The binder covered a mixed surface on the N-terminal domain of replication initiator A from Staphylococcus. One face of a helix, parts of nearby strands and a loop formed the site, with hydrophobic side chains lying among charged ones.

Target sequence: MGQPNTKHFVIDKILFEKEEYRSLSDGAKLTYGILDDYIKVAIDNKWIDQDGIYIWISSEQLGYILNKSNNTVSKIKKELEEVGLLKQKRVGRSQPNKLYIAEPTE

The starting design was an 87-residue minibinder: EPKWRGTEYLIRAVKEFLKGLSPEELEILKRRLKAFIRENPDASPRDIIVFVIDVLKNELGMNESEIAIFRNENAVRELLKFLEELQ

Computed backbone of the complex, before any changes:
């Protein structure tokens, strides 16, 4: 379990259906799907704390996957937080934030 | 309030963990947890996490990988629910 190299990302259709989520940029919707796939990696790495399973990757790494700048990644994360799909927790000055993703609500 | 991705995995993992315990191990865990809660009725979820992890590591000899799920409040809550049902 926890193998990150699936052939596909799964994108929840509700992100295109519920008005609240339709406002998300294409990049934000894609990023949510990428982060969801990373849940398996997080489980395998035991990235688990009192708040849940967290994805612990740098903005640089996420930017590489998306082919986007750190500024764009920051904006995307903010979009997801604003609609309640992402929570971030700061760990330390030189460490990535912990990223918790929520199931979309109908 | 949100349903965080992975919570169901943690709950299932606790159930599988408990199925894997010997009757002797389960009795130790049950006895220690019941005593801790009785003696600490105002214990926070974090206090209970710390205590559970200590018992698993130091009395049952488990490693960091085996106990990782118990860092989470939902997993500890599921453990407590299971132990209450065994009374």
């Amino acid at each position: 379990m926890g193998q990150p190299n699936t052939k596909h990302f799964v994108i929840d259709k509700i992100l295109f259906e519920k008005e609240e989520y339709r406002s998300l940029s294409d990049g934000a919707k894609l990023t949510y799907g990428i982060l969801d796939d990373y849940i398996k990696v997080a489980i395998d790495n035991k990235w688990i704390d009192q708040d849940g399973i967290y994805i612990w990757i740098s903005s640089e790494q996420l930017g590489y996957i998306l082919n986007k700048s750190n500024n764009t990644v920051s904006k995307i994360k903010k979009e997801l937080e604003e609609v309640g799909l992402l929570k971030q927790k700061r760990v330390g000055r030189s460490q990535p934030n912990k990223l918790y993703i929520a199931e979309p609500t109908e | 309030e949100p349903k965080w991705r992975g919570t169901e995995y943690l709950i299932r993992a606790v159930k599988e963990f408990l199925k894997g315990l010997s009757p002797e191990e389960l009795e130790i865990l049950k006895r220690r947890l019941k005593a801790f809660i009785r003696e600490n009725p105002d214990a926070s979820p974090r206090d209970i996490i710390v205590f559970v992890i200590d018992v698993l590591k130091n009395e049952l000899g488990m490693n960091e990988s085996e106990i990782a799920i118990f860092r989470n409040e939902n997993a500890v809550r599921e453990l407590l629910k299971f132990l209450e049902e065994l009374q």

All structures and binding effects were computed, not measured. Each mutant carried two substitutions in the binder and was compared with the template, the best design up to that point.

## Mutant 1: Y9L and R71N

Compared with the template, the binder carrying Y9L and R71N showed a large loss of predicted affinity. Leu9 still met the target's Ile43, as tyrosine had. But Arg71 had rested on the target's Ile48 and hydrogen-bonded to the backbone of Lys46 and Gln50, whereas Asn71 only grazed that loop. The binder's Leu10 also lost Ile48. New contacts from its Arg5 and Ile69 apparently did not compensate.

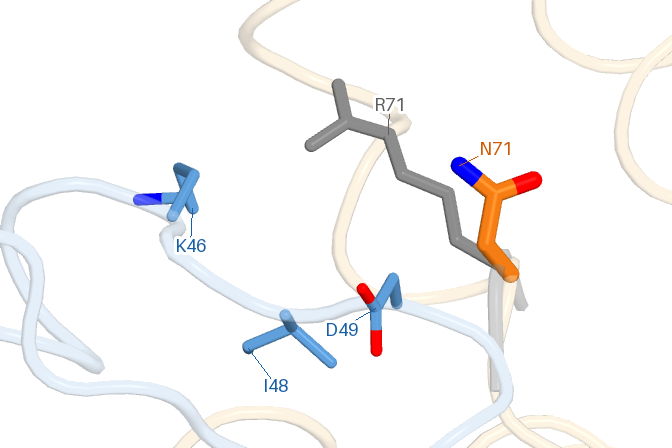
R71N near the target's Lys46, Ile48 and Asp49, with the old side chain gray, the new one orange and target residues blue. Throughout, dashed lines are the polar contacts of just the one model drawn; the text follows the consensus of the predictions, so the two can differ.

## Mutant 2: K3N and W4Y

After K3N and W4Y, predicted affinity was much lower. Lys3 had formed a salt bridge with the target's Glu103, and Trp4 had lain against Lys87, Tyr100, Ile101 and Ala102. The mutant could not be placed reliably. Tyrosine's smaller ring may have covered this patch poorly, though either substitution could have been responsible.

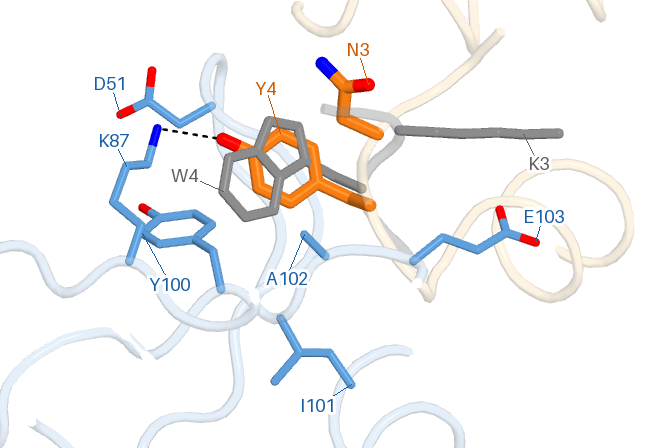
W4Y and K3N beside the target's Lys87, Tyr100, Ile101 and Glu103.

## Mutant 3: R5G and N72H

The R5G and N72H mutant seemed, in the prediction, to bind far less strongly than the template. Arg5 had made salt bridges to the target's Asp12 and Asp36, hydrogen-bonded to Tyr32 and touched Ile39 and Ile101. Glycine has no side chain for those jobs. Asn72's hydrogen bonds to the target's Asp49 and Gln50 backbone were also at stake, and no dependable pose emerged.

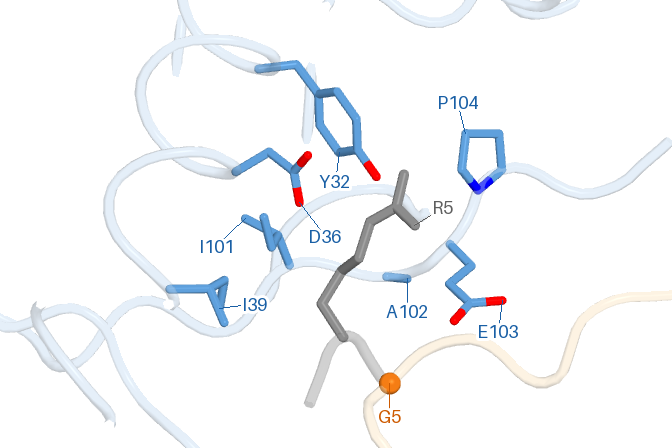
R5G, laid onto the template's pose, near the target's Tyr32, Asp36 and Ile39.

## Mutant 4: I69V and N72Q

Together, I69V and N72Q were predicted to leave a much poorer binder. Ile69 had only brushed the target's Ile48, while Asn72 had hydrogen-bonded to the same loop. Glutamine's extra carbon might have misplaced the amide, but the mutant's position was too uncertain to tell.

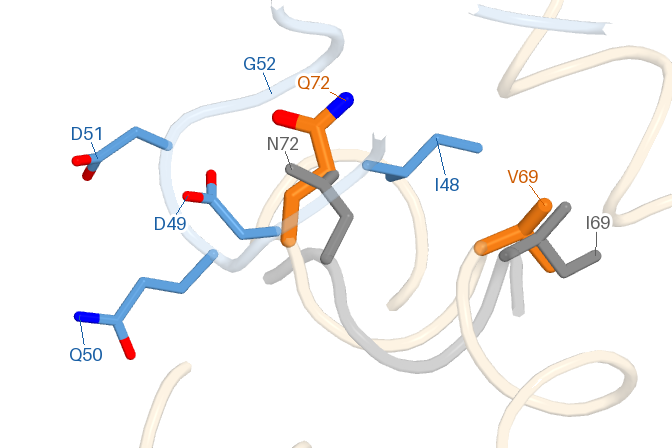
N72Q and I69V by the target loop from Ile48 to Gly52.

## Mutant 5: R5M and S65H

The binder carrying R5M and S65H showed a steep drop in computed affinity. Methionine kept much of arginine's length but none of its charge, so it could not form salt bridges with the target's aspartates. Ser65 had scarcely reached the target's Lys46. With no trustworthy model of the complex, the lost charge was only the likelier explanation.

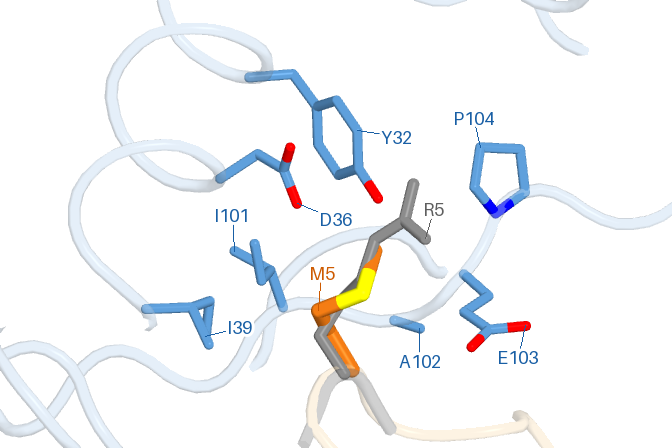
R5M among the target's Tyr32, Asp36, Ile39 and Ile101.

## Mutant 6: W4Y and S65Q

After W4Y and S65Q, modelled affinity was far lower, and the binding mode was unclear. Ser65 had made little contact, whereas Trp4 had spanned the patch around the target's Tyr100. Tyrosine had now fared badly with two different partners, suggesting a need for the larger indole ring.

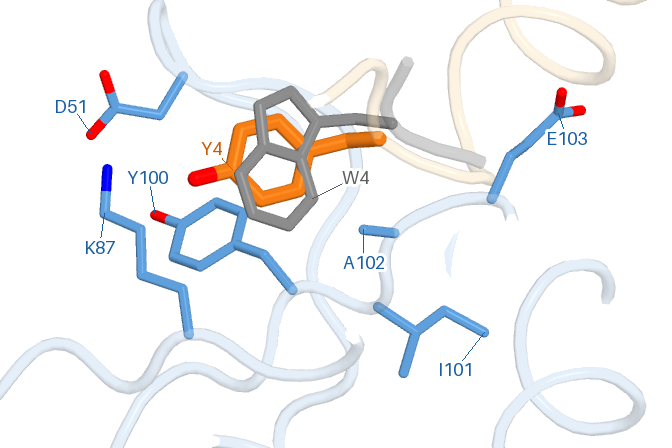
W4Y next to the target's Lys87, Tyr100, Ile101 and Ala102.

## Mutant 7: K3Q and E73Q

The K3Q and E73Q mutant was predicted to bind about as strongly as the template, which stayed in place. Gln3 lost the salt bridge to the target's Glu103 but kept the backbone hydrogen bond. The binder's Arg5 took up a bridge to Glu103, while losing touch with Ile39. Gln73 leaned on the target's Gln50 as glutamate had, so neither original charge looked essential.

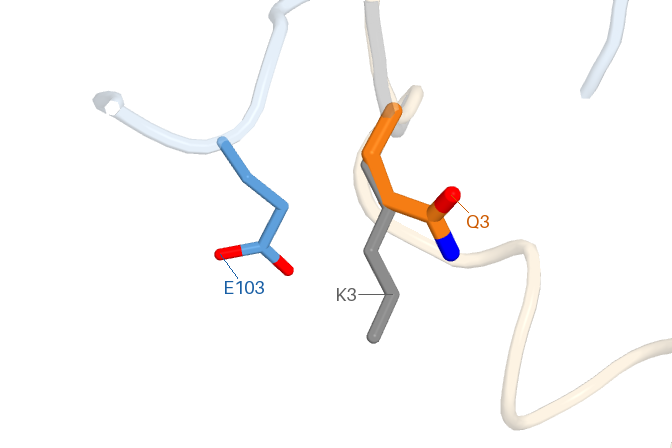
K3Q alongside the target's Glu103.

## Mutant 8: G6W and A68Y

Against the template, G6W and A68Y were predicted to give a far weaker binder. Gly6 had lightly touched the target's Ile53, and Ala68 had sat against Lys46. Large rings at these small positions may have crowded the interface, although no reliable pose was available to confirm a clash.

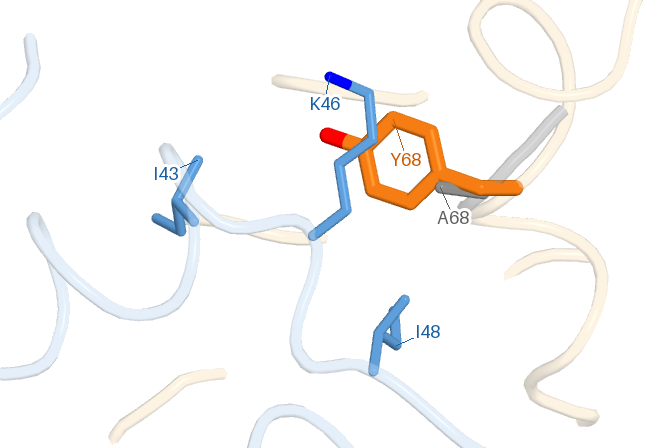
A68Y near the target's Ile43, Lys46 and Ile48.

## Mutant 9: R71V and E73K

The binder carrying R71V and E73K showed essentially no change in predicted affinity, and the template was retained. Val71 gave up arginine's hydrogen bonds but stayed against the target's Ile48 and added Asp49. Lys73, where glutamate had simply touched the target's Gln50, now made a backbone hydrogen bond to it. Unlike Asn71, valine preserved the hydrophobic contact, which may explain why it was tolerated.

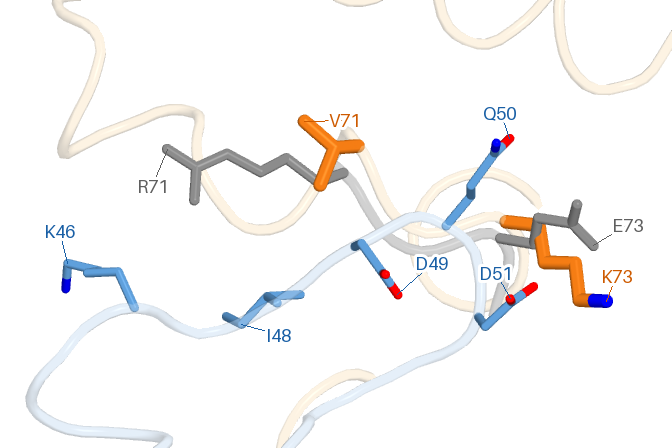
R71V and E73K along the target loop from Lys46 to Asp51.

## Mutant 10: R5L and I69L

After R5L and I69L, computed affinity fell sharply. Leucine might suit the target's Ile39 and Ile101, but it could not replace arginine's salt bridges. Ile69 had been marginal to the interface, so suspicion fell mainly on position 5, though the mutant could not be docked with any certainty.

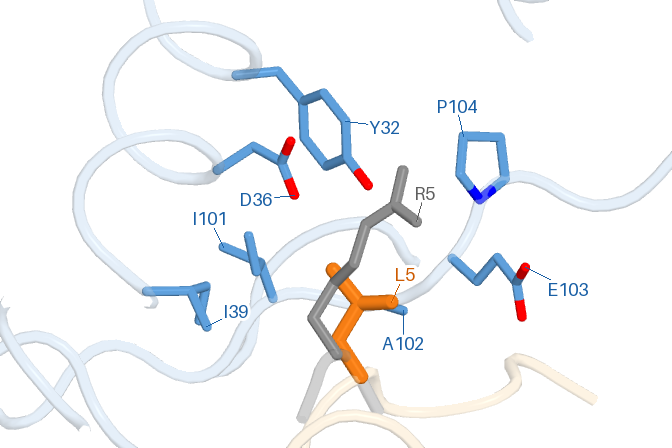
R5L facing the target's Asp36, Ile39 and Ile101.

## Mutant 11: R5K and L21M

The R5K and L21M mutant was predicted to bind more strongly than the template, and replaced it. Lys5 kept the salt bridge to the target's Asp36, the contacts with Ile39, Ile101 and Glu103, and the backbone hydrogen bond to Ile101. It dropped arginine's links to Asp12 and Tyr32, which were apparently dispensable. Neither leucine nor methionine at binder position 21 made steady contact, so the contacts did not explain the gain.

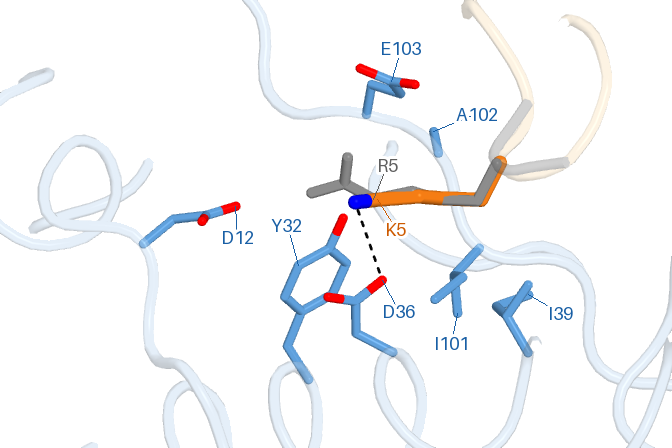
R5K with the target's Asp12, Tyr32, Asp36, Ile39 and Ile101.

## Mutant 12: K5L and G6D

Against the new template, K5L and G6D were expected to leave a much poorer binder. Leucine removed the charge paired with the target's Asp36, while aspartate put a negative charge where glycine had skimmed the hydrophobic Ile53. Either could have hurt, and the placement was unreliable.

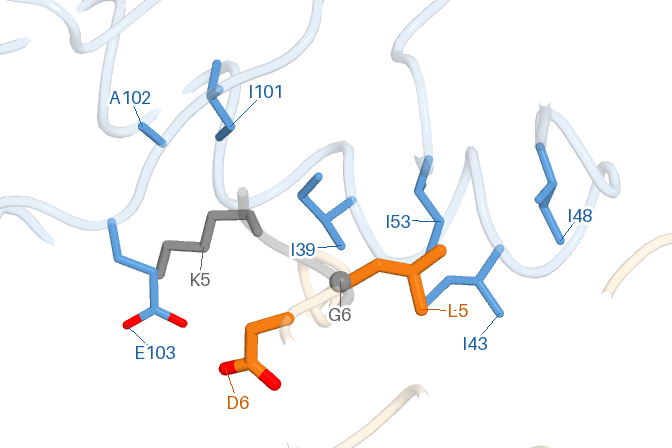
K5L and G6D, laid onto the template's pose, near the target's Ile39, Ile53 and Ile101.

## Mutant 13: K5M and R46Y

The binder carrying K5M and R46Y showed a large loss of modelled affinity, with no well-defined complex. The binder's Arg46 had made only glancing contact with the target's Gln50. Methionine resembles lysine without its charged tip, which again pointed to the salt bridge with the target's Asp36.

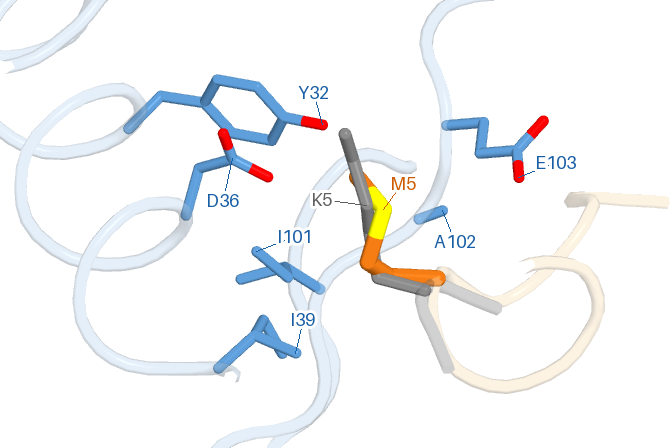
K5M beside the target's Asp36, Ile39, Ile101 and Glu103.

## Mutant 14: R46Y and R71T

After R46Y and R71T, predicted affinity was much lower, and the pose was uncertain. Threonine, shaped like valine but more polar, may have suited the target's Ile48 less well, and it lacked arginine's reach to the Lys46 backbone. However, R46Y had now appeared in two heavy losses and could not be cleared.

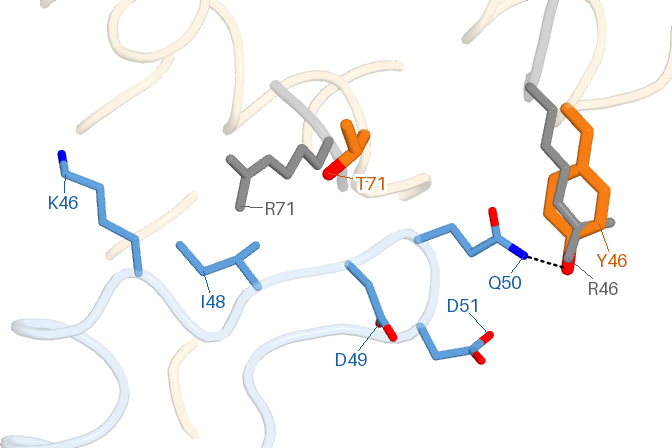
R71T and R46Y by the target's Lys46, Ile48, Asp49 and Gln50.

## Mutant 15: K3R and S65T

In the prediction, the K3R and S65T mutant bound about as well as the template, and was not carried forward. Arg3 kept lysine's contact and backbone hydrogen bond with the target's Glu103, and Thr65 brushed Lys46 as lightly as serine had. Both substitutions preserved the local chemistry.

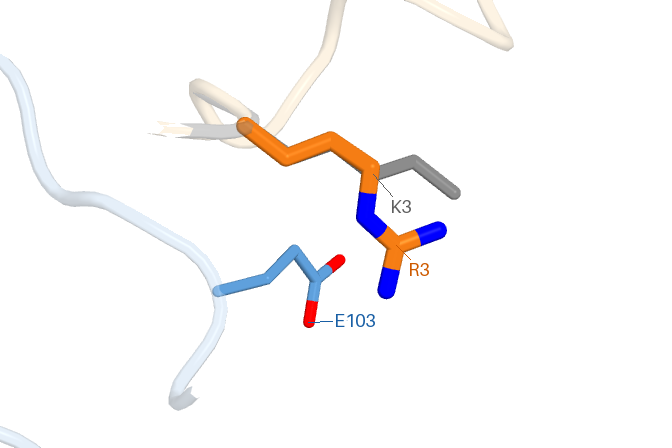
K3R next to the target's Glu103.

## Mutant 16: S65D and E73K

Against the template, S65D and E73K were predicted to make a better binder, and both were kept. Asp65 settled against the target's Lys46, which serine had hardly reached. Lys73 again made a backbone hydrogen bond with the target's Gln50, and replaced a negative charge near Asp49 and Asp51. Both substitutions plausibly improved the charge match, but their contributions could not be separated.

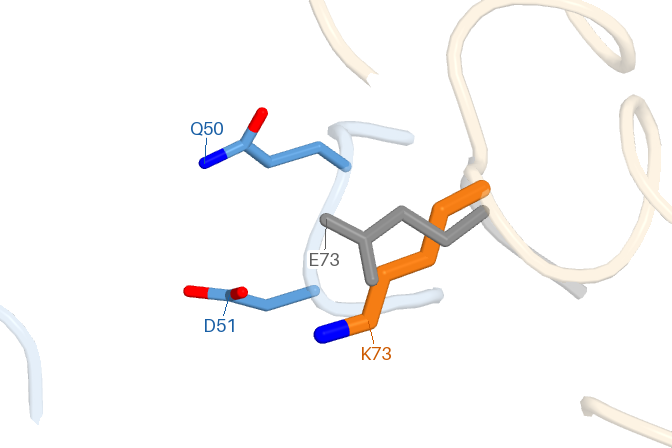
E73K near the target's Gln50 and Asp51.

## Mutant 17: T7D and N72A

The binder carrying T7D and N72A showed a gain in predicted affinity and became the template. Ala72 gave up asparagine's hydrogen bonds to the target's Asp49 and Gln50, only skimming the loop. Meanwhile, the binder's Tyr9 gained contact with the target's Ile53, and its Arg71 with Asp49. A smaller residue may have let the surfaces settle together, consistent with the losses involving histidine and glutamine here. Position 7 made no steady contact before or after, but an indirect effect remained possible.

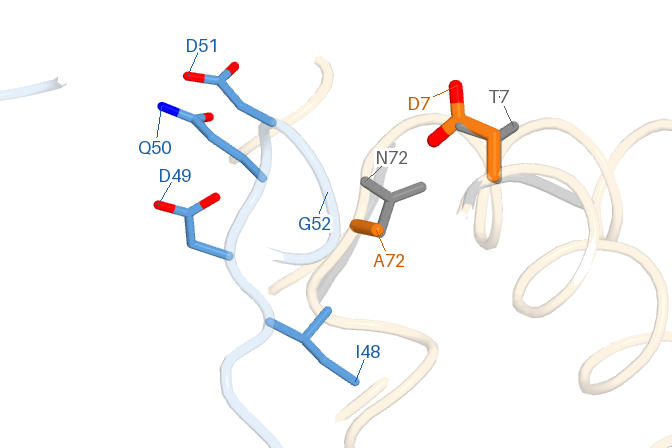
N72A and T7D, with the target loop from Ile48 to Gly52.

## Mutant 18: K5E and L10Y

After K5E and L10Y, computed affinity was far lower. Lys5 had bridged to the target's Asp36 and Glu103, both of which would be expected to repel glutamate. Tyrosine also added bulk where Leu10 had nestled against the target's Ile48 and Ile53. No credible pose emerged to distinguish these effects.

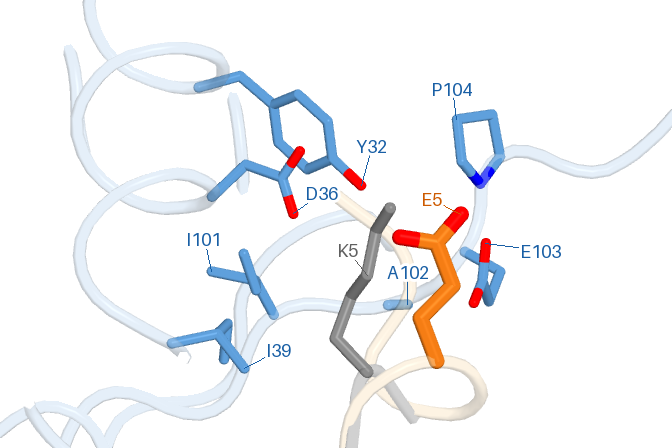
K5E, laid onto the template's pose, near the target's Asp36, Ile39 and Glu103.

## What the target wanted

The best design was mutant 17, which carried R5K, T7D, L21M, S65D, N72A and E73K. It was predicted to bind far better than the start, with a confidently modelled interface.

Final sequence: EPKWKGDEYLIRAVKEFLKGMSPEELEILKRRLKAFIRENPDASPRDIIVFVIDVLKNELGMNEDEIAIFRAKNAVRELLKFLEELQ

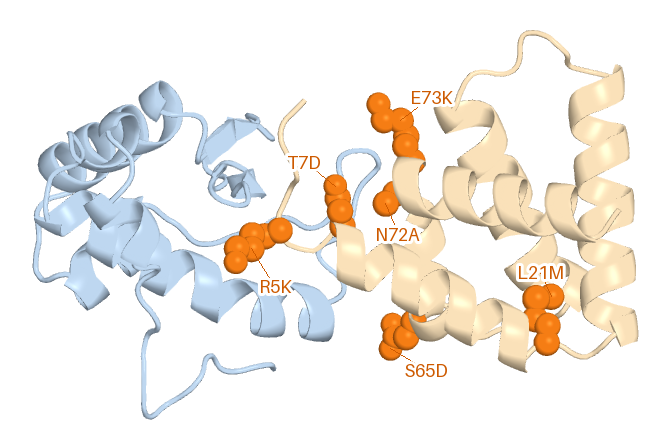
The final complex, with the target pale blue, the binder pale orange and side chains that differ from the start as orange spheres.

The predictions favored two anchoring regions. In the binder's N-terminal loop, they favored tryptophan at position 4, against the target's Lys87 and Tyr100, and a long, positive side chain at position 5, reaching Asp36 past Ile39 and Ile101. Position 3 accepted lysine, glutamine or arginine, probably because its backbone supplied the hydrogen bond. Nearby, the binder's Tyr9 and Leu10 covered the target's Ile43, Ile48 and Ile53.

Along the target loop from Lys46 to Asp51, the predictions favored aspartate at binder position 65, alanine at 72, and lysine at 73, which formed a salt bridge with Asp51 in the final model. Position 71 appeared to need a side chain that could rest on Ile48, as arginine and valine did.

Since substitutions always came in pairs, the warnings are inferences. The predictions argued most consistently against neutral or negative residues at binder position 5, then against tyrosine at 4 or 46. More tentatively, they disfavored short polar residues at 71 and added bulk at 6, 10, 68 and 72.